User: The target is the putative prefoldin subunit 6 of Cryptosporidium, possibly just one domain of it: MDFKSLETLTKEFVDTQKKYEQISERHRLLITQQSENDMVFKELEQLESDAVIFKLVGNVMVKQSLEDSKANVSKRLEYIKSELQSISKVSQDLQKTLIEKSSKIEKIQSKAS

The starting binder is a nanobody of 118 residues: QVQLQESGGGLVQAGGSLRLSCAASGTIISRRTVGWYRQAPGKEREFVATITVGGGTEYADSVKGRFTISRDNAKNTVYLQMNSLKPEDTAVYYCAVNLSRTLGLWYWGQGTQVTVSS

A model of the two together, with the target as the first chain:
Amino acid sequence: MDFKSLETLTKEFVDTQKKYEQISERHRLLITQQSENDMVFKELEQLESDAVIFKLVGNVMVKQSLEDSKANVSKRLEYIKSELQSISKVSQDLQKTLIEKSSKIEKIQSKAS
Amino acid sequence: QVQLQESGGGLVQAGGSLRLSCAASGTIISRRTVGWYRQAPGKEREFVATITVGGGTEYADSVKGRFTISRDNAKNTVYLQMNSLKPEDTAVYYCAVNLSRTLGLWYWGQGTQVTVSS
Repeated sequence: MDFKSLETLTKEFVDTQKKYEQISERHRLLITQQSENDMVFKELEQLESDAVIFKLVGNVMVKQSLEDSKANVSKRLEYIKSELQSISKVSQDLQKTLIEKSSKIEKIQSKAS
Repeated sequence: QVQLQESGGGLVQAGGSLRLSCAASGTIISRRTVGWYRQAPGKEREFVATITVGGGTEYADSVKGRFTISRDNAKNTVYLQMNSLKPEDTAVYYCAVNLSRTLGLWYWGQGTQVTVSS
């Protein structure tokens, strides 16, 4: 059972590591998107109320009000913030699990040698 | 405050040249795709030229070989050098800066009139 137990733990570690890498990549992407949208929102706030904004939809430039532009960016920022909070908790739990499984694997490998 | 100030338009004879400038304030043009668009009387606004963050350029077929877009990051200014002008180039020329690639948002200047007489 020690070899089957080690095989099971090793598979669980690899599966957990893969999940952690996926969550870490999503977190990095969301941070980049947050920075980009935050900059856009700040620039929209600096525009005069009569500023002319166009949105490229396919090949067509469509006029969009400044208020609608601000609202759309604000909604996107709220979504990103919510996702980052969720991911932060999951990332911490996965990291703790990786450390625990690594320690168990090392102890078993040390005894078998 | 974000502003785009176009200048350099005017009246010119066919075959002549003009250089348009778009000076920006309140935004960093070196971190943005910037373009020129134009609108002739009774027509839709049409693409003329763009310059990307990396310096890549793209032109409408109707102006390729005659117009050159360039950027001076130190002056936060984009230029459109227009050579071999034709009466068909008569239009209001607008500078536009991309505020968001993902959302497709562009901020446009007030425009400068270019008139090419035959």

How does it sit on the target?

Model: The prediction cannot place it with confidence, so there are no starting contacts to describe. Every structure and every statement about binding here comes from computation, not experiment. Residues are numbered sequentially along each chain, without an antibody numbering scheme. Each variant is made from and compared with the reference, meaning the best design so far.

User: What does G54R do in the binder's CDR2?

Model: It ranks about level with the start, which remains the reference. A long, positive side chain replaces a flexible glycine, but neither design has a reliable pose, so no contact can be assigned to either residue.

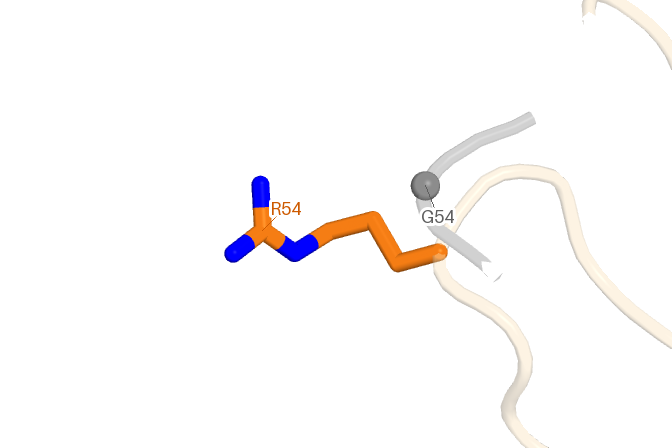
G54R is shown with no target residue near enough to draw; close-ups use gray for the old side chain, orange for the new and blue for target residues. In every panel, a dashed line is a polar contact in that particular model; the text counts only contacts that most of the models share.

User: And L105E, in CDR3?

Model: That is predicted to diminish binding, and L105 stays. The placement is uncertain both before and after, so contacts cannot explain the drop. One possibility is that this position favors a hydrophobic side chain, since a negative charge is costly to shield from water.

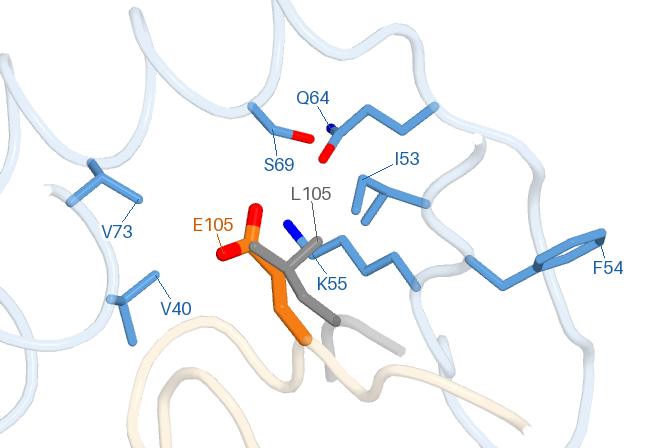
L105E is shown with target residues V40, I53, F54, K55, Q64, S69 and V73.

User: What about L103Q, in the same loop?

Model: The ranking is essentially unchanged, and the replacement is not kept. Glutamine trades a hydrocarbon tip for a polar amide. With neither design settled on the target, the tie says little about what this position would need within an interface.

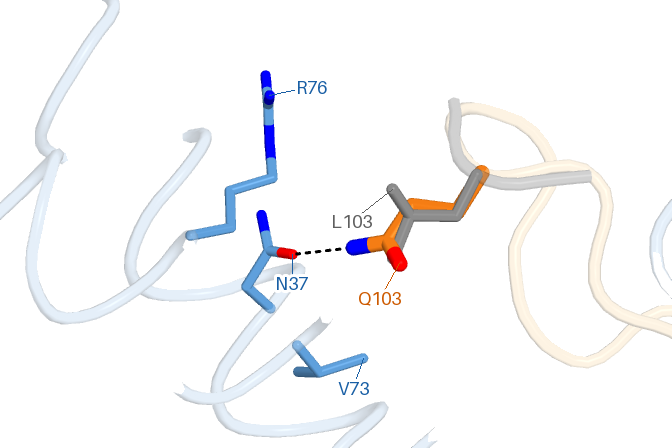
L103Q is shown with target residues N37, V73 and R76.

User: How does T102Q fare next door?

Model: It is predicted to boost binding and becomes the reference. The design with T102 has no dependable placement, whereas this one takes up a defined pose. Q102 packs against the target's Q33 and hydrogen bonds to its N37 and R76, all in helices. Glutamine reaches farther than threonine, and its amide can both donate and accept hydrogen bonds, which plausibly lets it anchor CDR3 on this polar patch.

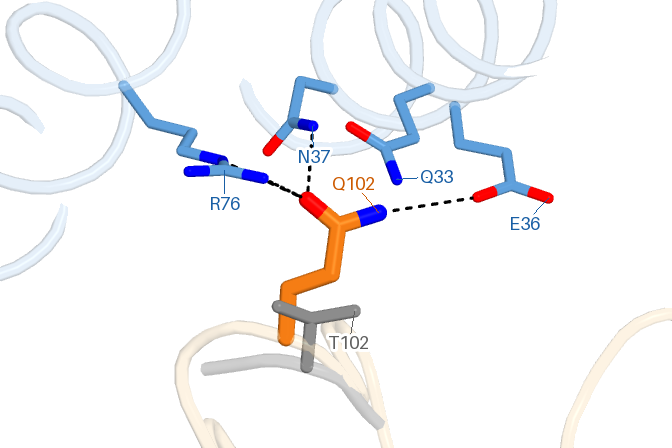
T102Q is shown with target residues Q33, E36, N37 and R76.

User: With Q102 in place, what happens with L105I?

Model: The variant ranks higher, so I105 is carried forward too. L105 packs against the target's K55 and S69, while I105 only grazes L44, I53, F54, S69 and V73, a mostly hydrophobic group spanning helix and strand. The binder's L103 also shifts its packing from target N72 to R76.

Isoleucine is as hydrophobic as leucine but branches closer to the backbone. Such light contacts hardly explain the gain alone, so the new shape may help by reseating the loop.

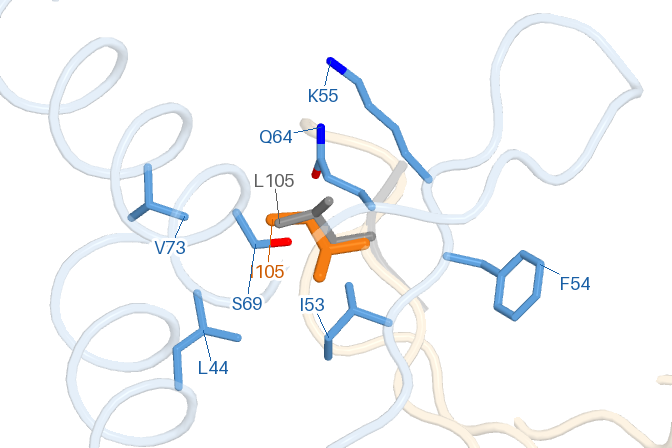
L105I is shown with target residues L44, I53, F54, K55, Q64, S69 and V73.

User: What does S100I do in CDR3?

Model: It ranks far lower, and S100 stays. The serine packs against V40 on a target helix, and with isoleucine the binder no longer has a reliable pose. A hydrophobic side chain might seem a natural partner for valine, but there may be room here for only a small residue.

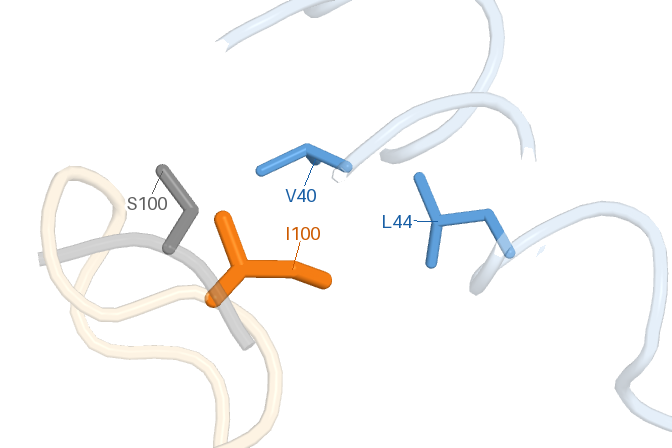
S100I is shown with target residues V40 and L44.

User: And Q102K?

Model: Lysine is predicted to diminish binding sharply, so the reference holds. In that reference, Q102 hydrogen bonds to the target's Q33, N37 and R76 and also packs against R76. With K102, the placement becomes uncertain. Lysine has the reach, but its tip cannot accept hydrogen bonds and would bring a positive charge near R76, either of which could account for the loss.

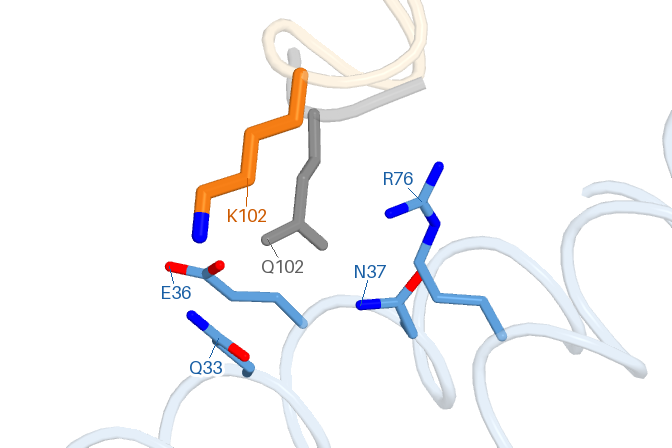
Q102K is shown with target residues Q33, E36, N37 and R76.

User: What comes of Y107W, at the end of CDR3?

Model: It is predicted to boost binding, and the reference now carries T102Q, L105I and Y107W. Y107 packs against the target's loop residues L47 and A51 and its strand residue I53. W107 keeps L47 and I53 but gives up A51, and its broader ring may cover that hydrophobic pair better.

The binder's N-terminus moves as well. Q1 now packs against target E48, while V2 leaves E43 and L47 to pack against Q46 and form a backbone hydrogen bond with E48. The binder's T27 loses its hydrogen bond to E43. The gain could come from the ring, this rearrangement or both.

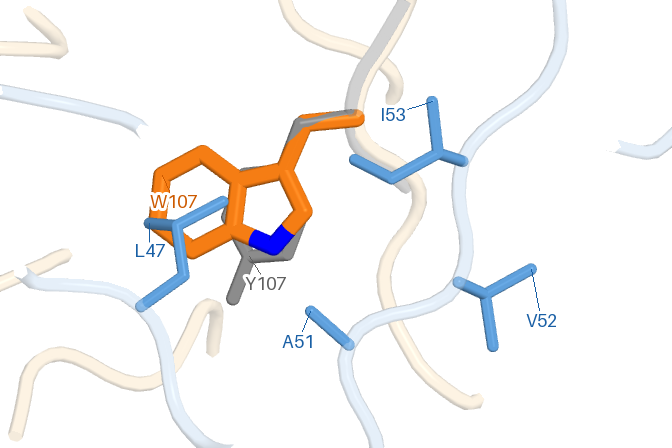
Y107W is shown with target residues L47, A51, V52 and I53.

User: How about E58N, in CDR2?

Model: Predicted binding is much the same, and E58 is retained. Neither glutamate nor asparagine makes a consistent contact with the target, which probably explains why removing the negative charge matters so little.

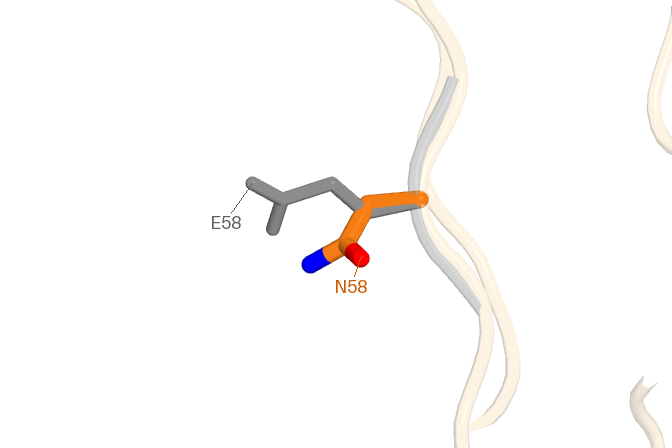
E58N is shown with no target residue near enough to draw.

User: What does L103K do in the current reference?

Model: It ranks much lower and is dropped. L103 packs against the target's helical V73 and R76, whereas the lysine variant cannot be placed confidently. Leucine can lie against both a valine and the hydrocarbon stretch of an arginine. Lysine probably fits that surface less well and may be repelled by R76.

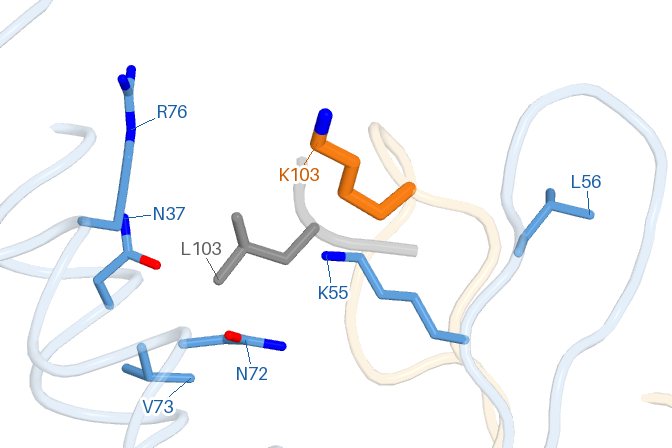
L103K is overlaid on the earlier design's pose, with target residues N37, K55, L56, N72, V73 and R76.

User: And tryptophan at 102, Q102W?

Model: This is predicted to diminish binding greatly, so Q102 stays. The glutamine's hydrogen bonds to target Q33, N37 and R76 give way to a design with no settled pose. Tryptophan offers one donor on a rigid, bulky ring, which seems a poor substitute for a flexible amide among three polar partners.

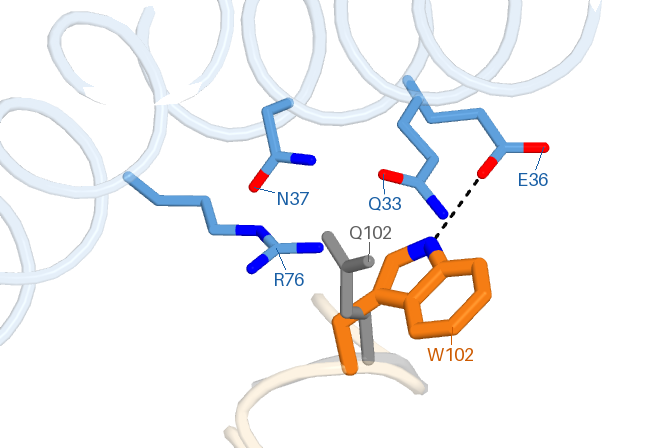
Q102W is shown with target residues Q33, E36, N37 and R76.

User: How does S100R turn out?

Model: It falls far lower in the ranking, and the reference is unchanged. S100 rests against target V40, but with arginine the pose is again unreliable. Isoleucine and arginine differ greatly in chemistry, yet both are larger than serine, so crowding is the simplest shared explanation. Loss of the serine hydroxyl could also contribute.

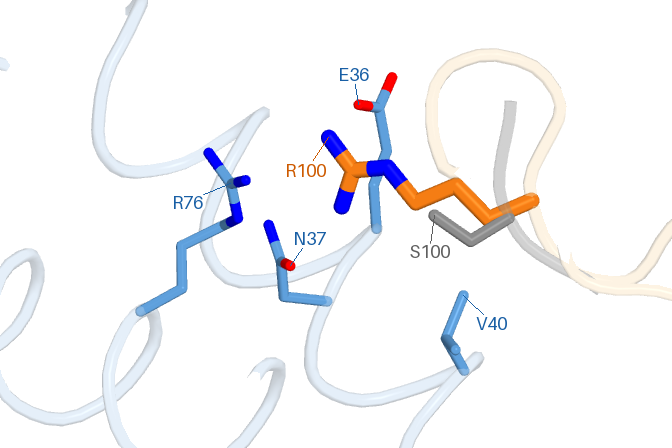
S100R is shown with target residues E36, N37, V40 and R76.

User: What about Q102V?

Model: A steep drop in binding is predicted, and valine is not adopted. Its short, nonpolar side chain cannot make the hydrogen bonds that Q102 forms with target Q33, N37 and R76, and no dependable pose emerges. Valine resembles the original threonine in shape, and neither supports a defined placement, which suggests that avoiding bulk is not enough here.

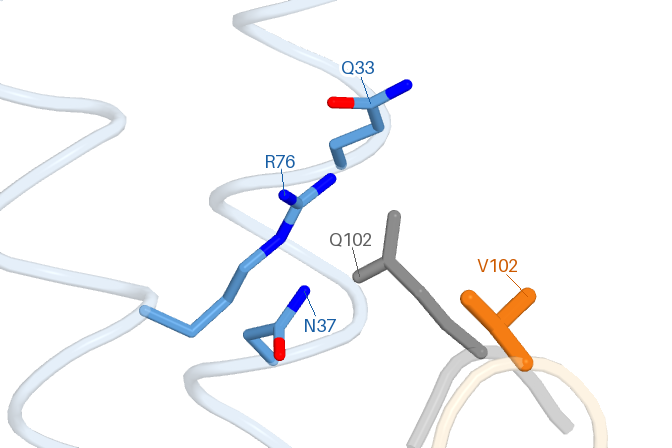
Q102V is shown with target residues Q33, N37 and R76.

User: What is the result of L103H?

Model: It ranks far lower, so L103 remains. Like leucine, H103 packs against target V73 and R76, and it even adds a hydrogen bond to N37. Meanwhile, the binder's Q102 loses its packing against R76.

These changes do not clearly explain so large a drop. The polar ring may suit the surface less well or disturb Q102, which also bonds to N37. The earlier tie for L103Q comes from a design without a defined pose, so it does not show that this interface tolerates polar residues here.

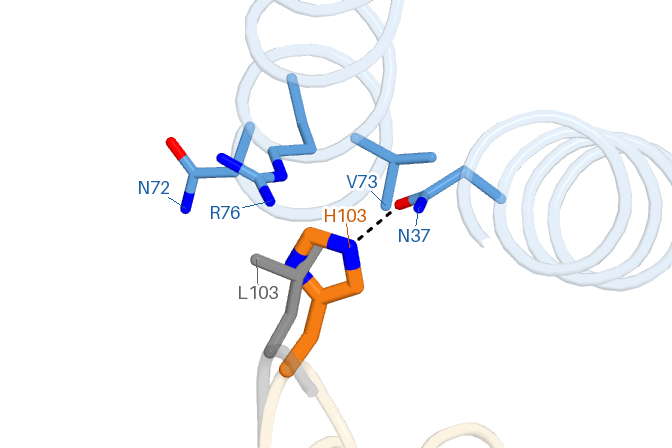
L103H is shown with target residues N37, N72, V73 and R76.

User: And R32K, in CDR1?

Model: The two rank about equally, and the reference keeps R32. Both arginine and lysine form a salt bridge with the target's helical E43. Either long, positive side chain appears able to do the job.

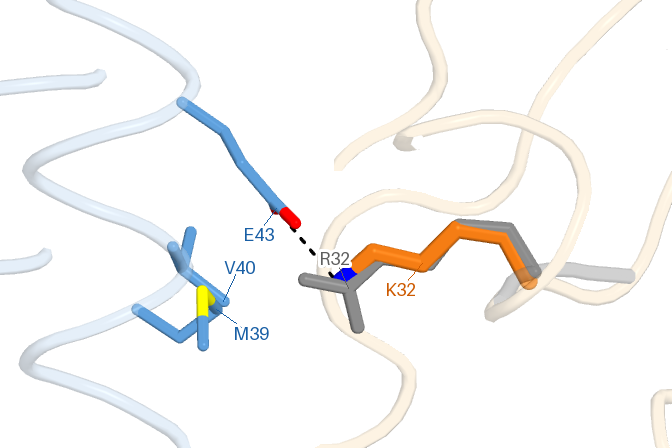
R32K is shown with target residues M39, V40 and E43.

User: What does Q102Y do?

Model: It is predicted to diminish binding by a wide margin and is set aside. Q102 bonds to target Q33, N37 and R76, while the tyrosine variant has no trustworthy placement. Its hydroxyl can donate and accept hydrogen bonds, but sits at the end of a stiff ring. Taken with the other residues tried here, this suggests that the site needs glutamine's combination of reach, flexibility and bonding groups.

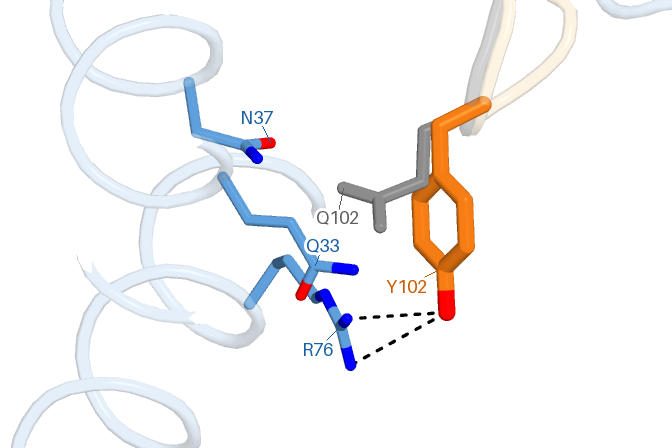
Q102Y is shown with target residues Q33, N37 and R76.

User: Which design is best overall?

Model: The one carrying T102Q, L105I and Y107W ranks far higher than the start, although its predicted interface is only moderately confident: QVQLQESGGGLVQAGGSLRLSCAASGTIISRRTVGWYRQAPGKEREFVATITVGGGTEYADSVKGRFTISRDNAKNTVYLQMNSLKPEDTAVYYCAVNLSRQLGIWWWGQGTQVTVSS

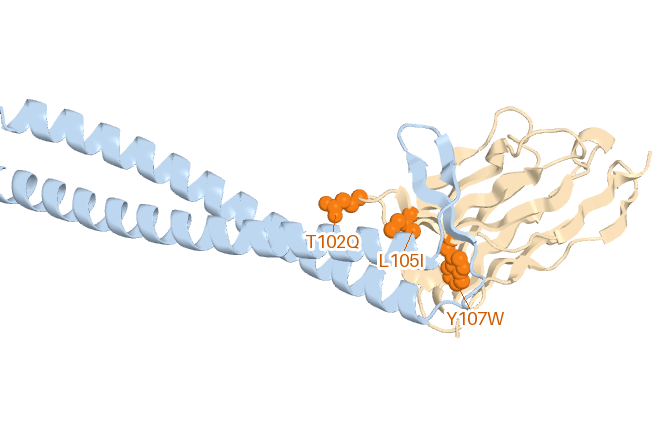
The whole final complex is shown with the target in pale blue, the binder in pale orange and the side chains that differ from the start as orange spheres.

User: What does this target want from a binder?

Model: The predictions favor a CDR3 that engages both its helices and a strand. On the helices, that means glutamine at binder position 102 for target Q33, N37 and R76, leucine at 103 against V73 and R76, and a small serine at 100 against V40. Isoleucine is preferred to leucine at 105, and tryptophan to tyrosine at 107, where the ring covers target L47 and I53.

Along the strand, the binder's G104, W106 and W108 form backbone hydrogen bonds with target L56, F54 and V52, respectively. W106 also packs against M61, and W108 against V52 and F54. In CDR1, R31 and R32 form salt bridges with target E43, with lysine serving about as well at 32, while I28 packs against E43 and R31 against M39. The binder's first three residues lie along target Q46 and E48. Apart from 32, these positions are not varied, so their importance is inferred from the model alone.

The predictions disfavor large side chains at 100, lysine, valine or aromatic rings at 102, and lysine or histidine at 103. Glutamate at 105 also looks unfavorable, though that comparison lacks a reliable pose, and the two CDR2 replacements offer no predicted gain.